Mutating a minibinder against an ArsR family regulator

An arginine projects from a helix in the middle of this binding site, with a proline one turn before it and a histidine one turn after. It belongs to the target, an ArsR family transcriptional regulator from Verrucomicrobiota, against which a 63-residue minibinder was mutated. All structures and binding changes described here were computed by a model that assessed predicted interfaces, and none was measured.

Target sequence: MYAVPSSGNATPAFLFKTLADPTRLRLLNLLASGETCVCELTDTLRVVQPKVSRHLAHLKRAGLVETRREGRWMHYRWAQHGDPLVRHVLAGLREWMARDHRMNGERRRRDQVCCRTGRRRTKGISNK

Starting binder: SFAAYNYDNDEDLDELAEEIARRHGGSPRDAFWEMYEALLDAGISERDAERAHDYWYERYVAQ

This is the structural model for those sequences.
């Protein structure tokens, strides 16, 4: 016998309301291949950092992403713990994203931005 | 409470940032990444929370 209660912080309605936003789906797509720094997300989406940060907070409150602070940098990844419903939804989203032309294109653009800048690896001040 | 602040007033937002930071044990800059979530968890409207977050970004993070 199995009981699958909602976690204390996220109901299904809250989860799906959070997912019903194109920018948050794009962020999840960029995080699907692994932990990503907020600066890479802003550069890839071409969205100002305050807006990206707010979307990521909504994703975190819904249990969809986890954070790691490294000095002045914030890193985000898909949640690997918590509510089974969230994990099942993320798995379904990964399958859809893998087939979607636009989502594939954005992941490729992120890879180009990371390879091209090199700024994070030098530990120096940003070049502009 | 966080609902008592005037979110259209910059001085009030500075005071709010200090209050949230104190509860998190740091400065507003150290707590920036958590302040927006704290407002939403407290039931502050998304409109007011966005205004505070965007103001705090320019004040404490953008340099």
């Amino acid at each position: 016998m199995y009981a699958v209660p909602s976690s204390g912080n996220a109901t299904p309605a809250f989860l799906f309301k959070t997912l019903a936003d194109p920018t948050r789906l794009r962020l999840l797509n960029l995080l699907a291949s692994g932990e990503t720094c907020v600066c890479e997300l802003t550069d890839t989406l071409r969205v100002v950092q305050p807006k990206v940060s707010r979307h990521l907070a909504h994703l975190k409150r819904a249990g969809l992403v986890e954070t790691r602070r490294e000095g002045r940098w914030m890193h985000y990844r898909w949640a690997q713990h918590g509510d089974p419903l969230v994990r099942h939804v993320l798995a379904g989203l990964r399958e859809w994203m893998a087939r979607d032309h636009r989502m594939n294109g954005e992941r490729r653009r992120r890879d180009q931005v990371c390879c091209r800048t090199g700024r994070r690896r030098t530990k120096g001040i940003s070049n502009k | 409470s966080f609902a008592a602040y005037n979110y259209d007033n910059d001085e009030d937002l500075d005071e709010l940032a200090e209050e949230i930071a104190r509860r998190h044990g740091g400065s507003p800059r150290d707590a920036f990444w958590e302040m927006y979530e704290a407002l939403l968890d407290a039931g502050i409207s998304e409109r007011d929370a966005e205004r505070a977050h965007d103001y705090w970004y320019e004040r404490y993070v953008a340099q």

That arginine, R54, sat with target P50 and H58 against the binder's third helix. The binder's second helix spanned most of the site, from target R69, R72 and M74 across to K60 and R61. Each variant was built on the current lead, initially the starting binder, and judged against it.

The first variant combined E to W at position 37 with E to D at position 46, and its predicted affinity was compromised. Binder E37 had lain against target K60 and R61, forming a salt bridge with the lysine, while binder E46 had hydrogen-bonded to target H58. The variant could not be placed reliably on the target. Either losing the first acid or shortening the second could have been responsible.

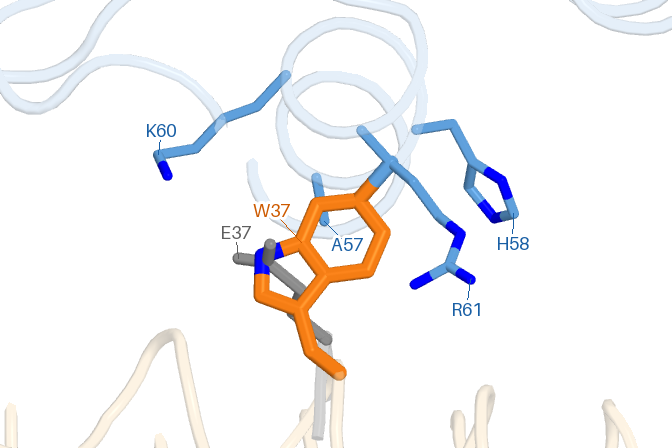
E to W at position 37, with the old side chain gray, the new one orange, and target A57, H58, K60 and R61 blue. Dashes in these pictures mark polar contacts in a single prediction; a bond that most other predictions lack is treated as absent in the text.

With Y to R at position 36, modelled binding came out weaker than for the current lead. The tyrosine had rested on target R54, A57 and H58 and hydrogen-bonded to the histidine. Arginine gave no dependable pose, plausibly because it replaced a fitted ring with a flexible positive side chain beside R54.

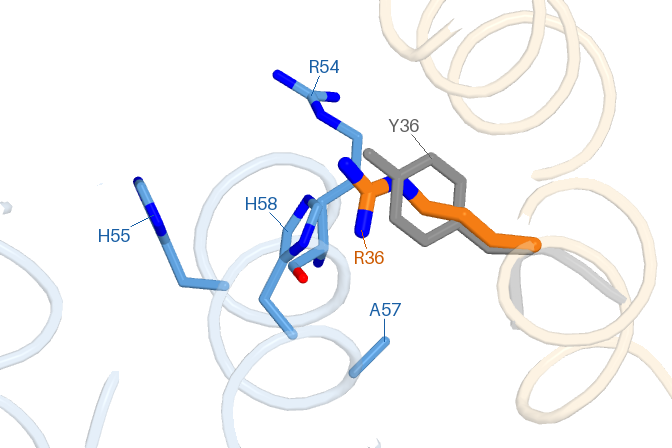
Y to R at position 36, overlaid on the earlier pose near target R54, A57 and H58.

Next came E to R at position 18, and the computed verdict was an improved binder. Neither side chain, on the first helix, made steady contact with the target, although binder W33 gained a hydrogen bond to the backbone of target R72. The contacts did not explain how this came about. The variant became the current lead.

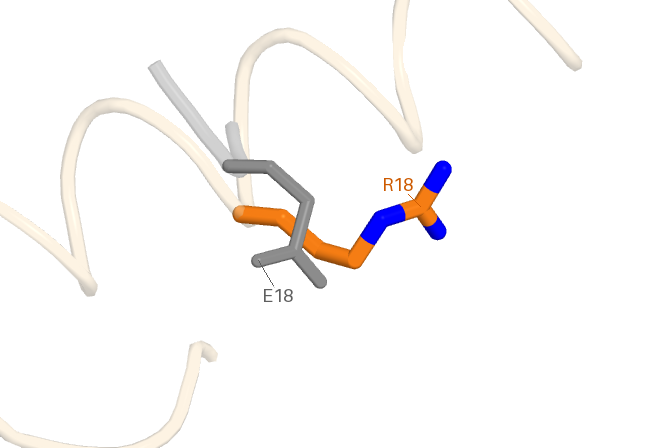
E to R at position 18, with no target residue close enough to draw.

The predicted effect of E to N at position 46 together with D to H at position 54 was a large reduction in binding. Binder E46 had touched target H58, and binder D54 had formed a salt bridge with target R54. No convincing complex emerged. Removing two acids opposite a basic surface was a likely cause, though their shares could not be separated.

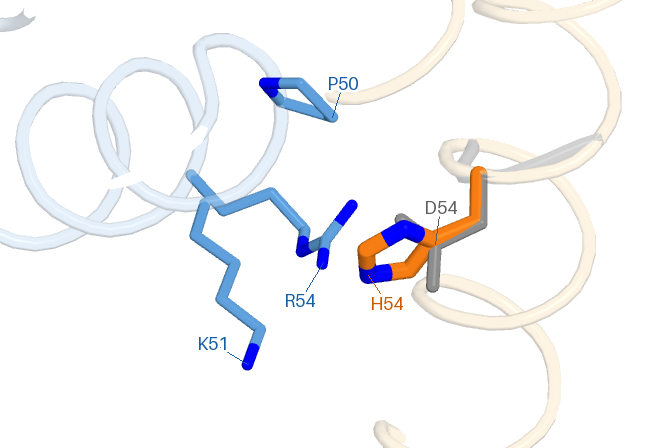
D to H at position 54, overlaid on the earlier pose near target P50, K51 and R54.

For N to S at position 9 with G to R at position 26, both in loops, predicted affinity improved. Position 9 had no persistent target contact before or after, whereas the new binder R26 lay against target R69. Arginines can stack despite their like charges, which may have helped, but neither mutation was tested alone. Both were carried forward.

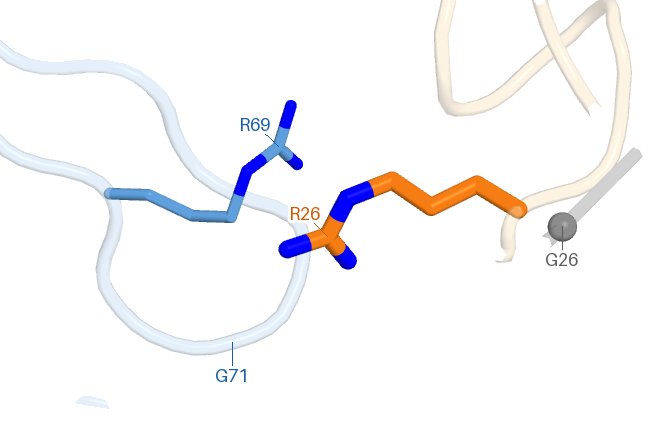
G to R at position 26, beside target R69 and G71.

With W to I at position 33 and D to F at position 54, modelled binding came out far weaker. In the current lead, binder W33 had covered target V38, Q49, S53 and M74, and binder D54 had paired with target R54. The variant had no trustworthy pose, perhaps through reduced packing, the missing salt bridge, or both.

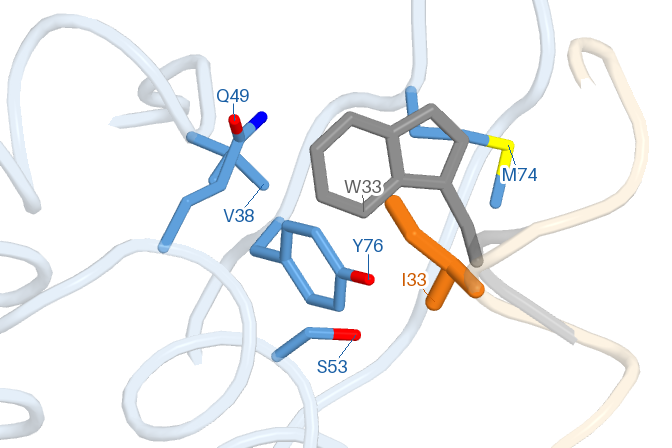
W to I at position 33, overlaid on the earlier pose near target V38, Q49, S53 and M74.

The verdict on E to R at position 37 was a severely impaired binder in the prediction. The glutamate had bridged to target K60 and lain along R61. Reversing its charge presumably turned attraction into repulsion, and the model could no longer settle on a complex.

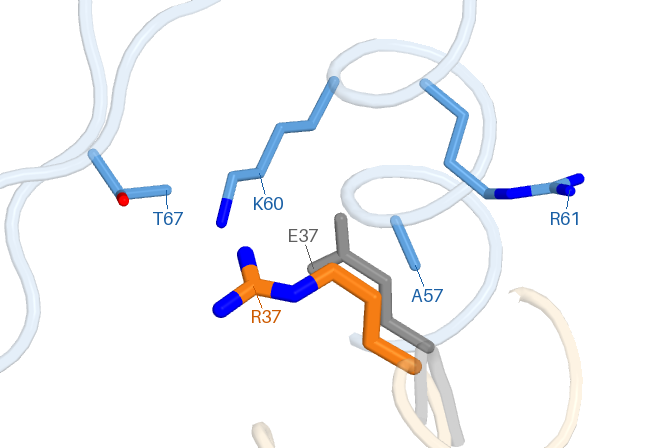
E to R at position 37, overlaid on the earlier pose near target A57, K60 and R61.

The effect of E to Q at position 46 was a steep reduction in computed binding. The glutamate had only grazed target H58 in the current lead, yet its neutral counterpart left the pose uncertain. So slight a contact did not explain the loss, though longer-range attraction to the basic site might.

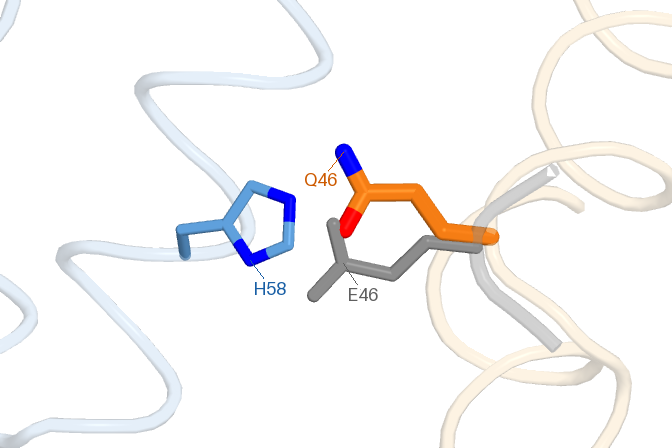
E to Q at position 46, beside target H58.

For H to Y at position 53, predicted affinity was badly compromised. The histidine had nestled against target P50 and R54 and hydrogen-bonded to the arginine. Tyrosine is longer and carries its polar group farther out, so it probably could not reproduce that fit, and no reliable arrangement was found.

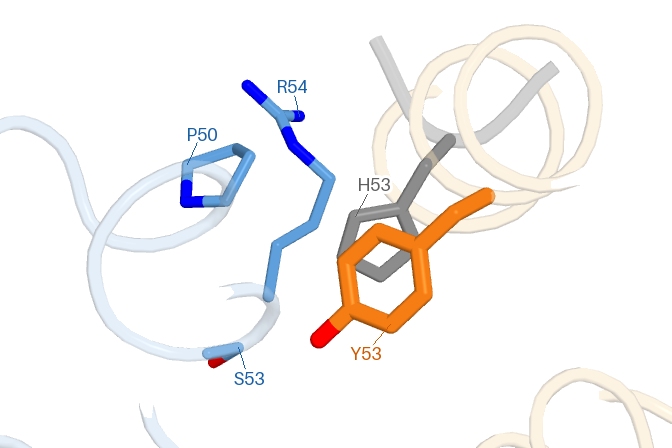
H to Y at position 53, near target P50, S53 and R54.

With R to Q at position 26 and E to K at position 50, binding was expected to be much weaker. Binder R26 had leaned on target R69, and binder E50 on target R54. The variant did not dock convincingly. A lysine facing R54 looked unfavorable, but losing the contact between arginines could also have mattered.

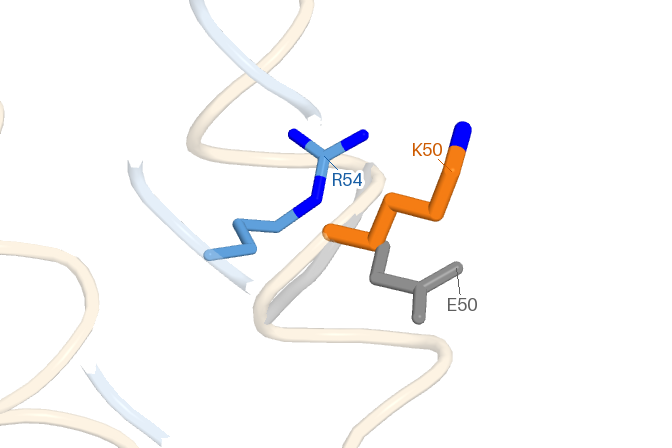
E to K at position 50, overlaid on the earlier pose beside target R54.

L to H at position 40 was computed to give a greatly impaired binder. Leucine had rested against target R61, whose side chain offers a hydrocarbon stretch as well as a charge. A rigid polar ring may have suited that surface poorly, and the binder's placement became doubtful.

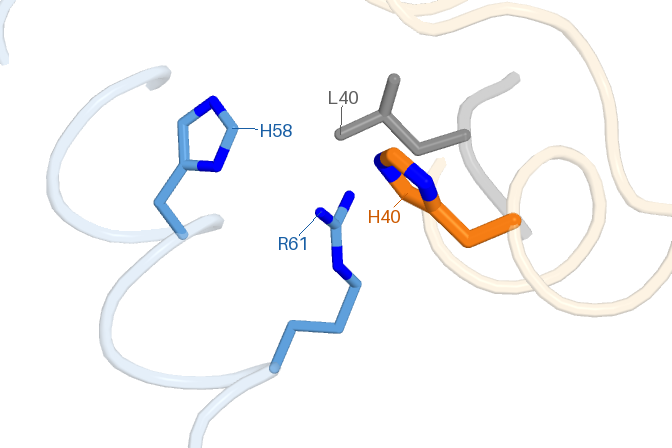
L to H at position 40, near target H58 and R61.

The modelled effect of E to I at position 37 was a large reduction in binding. Here a pose survived, with isoleucine touching target A57 and K60. The salt bridge to K60 and the contact with R61 were gone, however, and binder F32 lost its contact with target P50. Hydrophobic packing apparently could not replace the acid, in keeping with the tryptophan and arginine variants.

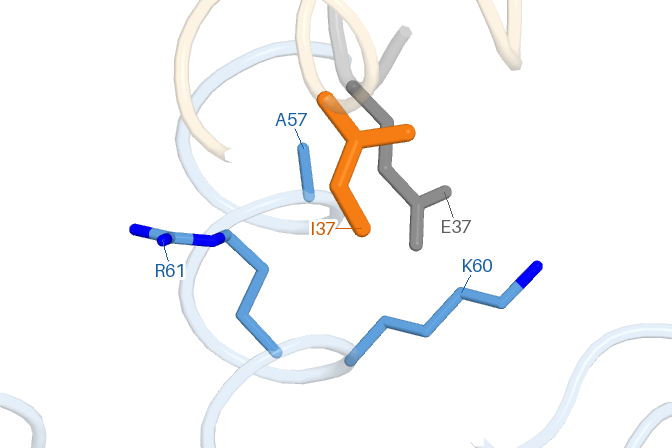
E to I at position 37, near target A57, K60 and R61.

For Y to R at position 36 combined with D to G at position 54, predicted affinity fell sharply. The pair removed both the ring lying against target R54, A57 and H58 and the salt bridge to R54, leaving no credible pose. The arginine had already fared poorly alone, and glycine may also have loosened the third helix.

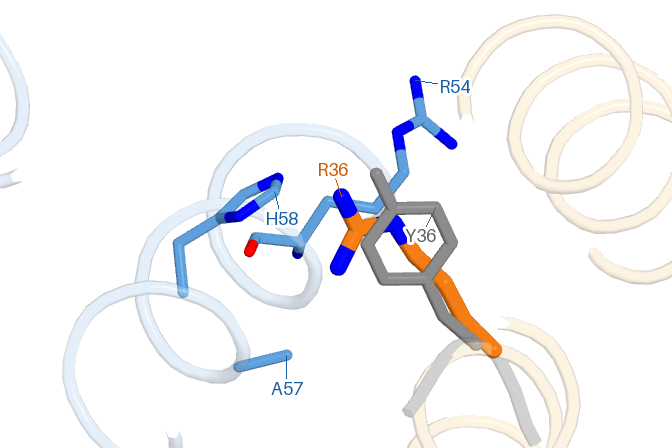
Y to R at position 36 in the double variant, overlaid on the earlier pose near target R54, A57 and H58.

With Y to W at position 36, computed binding came out far weaker. Tryptophan is aromatic too, but it is bulkier and lacks the hydroxyl available for the hydrogen bond to target H58. The complex was poorly defined, suggesting that aromatic character alone was not enough.

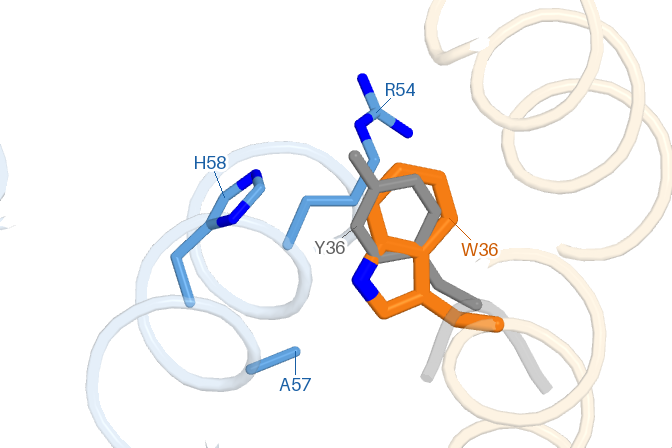
Y to W at position 36, near target R54, A57 and H58.

Y to E at position 36 gave a binder predicted to be heavily impaired. An acid could in principle pair with target R54, but no secure pose appeared. Taken with arginine and tryptophan, this suggested that the patch formed by target R54, A57 and H58 preferred tyrosine's particular shape and hydrogen bond.

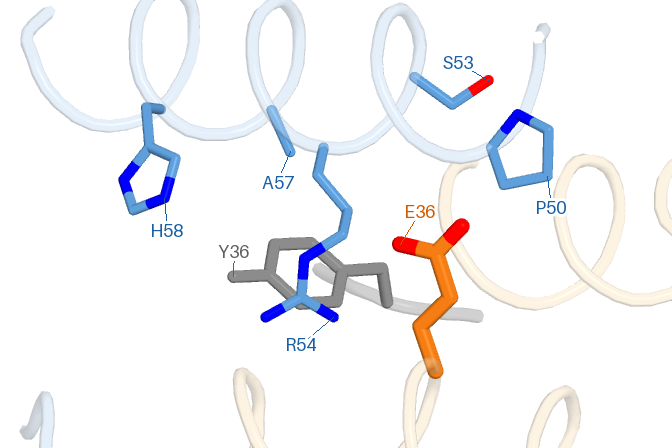
Y to E at position 36, near target S53, R54, A57 and H58.

The effect of W to D at position 33 was an improvement in predicted binding. Aspartate gave up the tryptophan's contact with target V38, kept that with M74, and formed hydrogen bonds to Q49 and S53, where the ring had merely rested. Satisfying those polar residues, with an added negative charge near a basic surface, probably outweighed the lost bulk. This variant became the current lead.

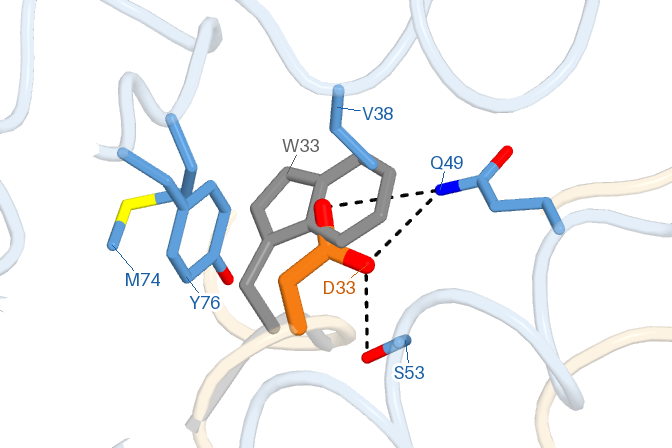
W to D at position 33, among target V38, Q49, S53, M74 and Y76.

For E to F at position 34 with H to F at position 53, modelled affinity was severely compromised. Binder E34 had formed a salt bridge with target R69, and binder H53 a hydrogen bond with target R54. Phenylalanine could supply neither, and either loss might explain why the variant lacked a dependable pose.

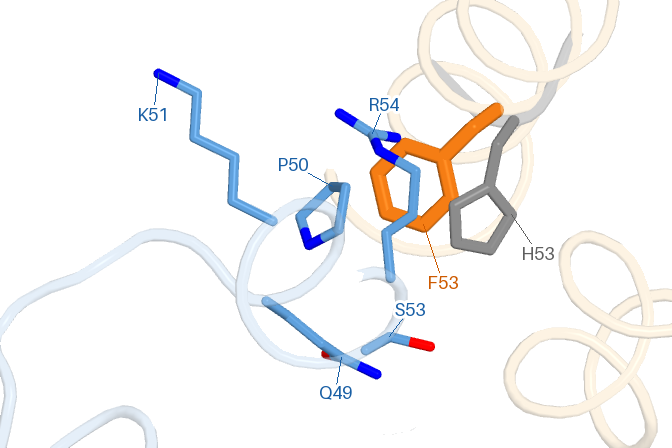
H to F at position 53, overlaid on the earlier pose near target P50, S53 and R54.

The best design overall therefore carried N to S at position 9, E to R at position 18, G to R at position 26 and W to D at position 33. It had a confidently modelled interface and was predicted to bind far better than the start.

Final binder: SFAAYNYDSDEDLDELAREIARRHGRSPRDAFDEMYEALLDAGISERDAERAHDYWYERYVAQ

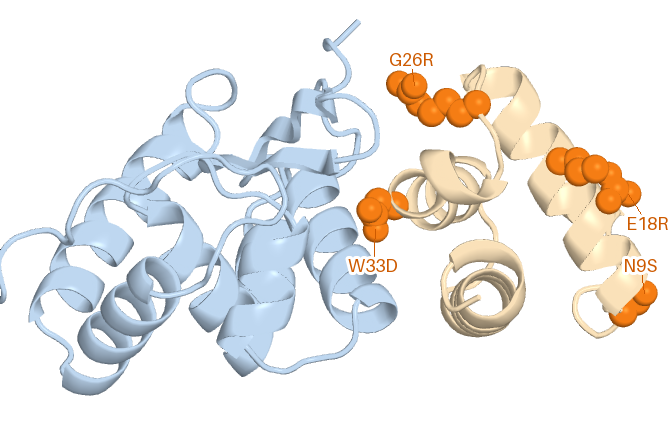
The final complex, with the target pale blue, the binder pale orange, and side chains that differ from the start as orange spheres.

For this target, the predictions favored a largely acidic face on the binder's second and third helices. Single mutations supported glutamate at position 37 against target K60, glutamate at position 46 near H58, and aspartate at position 33 for Q49 and S53. Binder E34, D41 and D54 formed salt bridges with target R69, R61 and R54 respectively, and binder E50 also touched R54, but none of these four was tested alone.

Among the acids, the predictions favored a few closely fitted binder side chains: tyrosine at position 36 to pack and hydrogen-bond at target H58, histidine at position 53 to do the same at R54, and leucine at position 40 along R61. They disfavored larger rings at positions 36 and 53, either charge at position 36, a polar ring at position 40, and loss of the acid at position 37 or 46. New arginines were accepted only away from the central contacts, on the first helix and in the loop at the rim.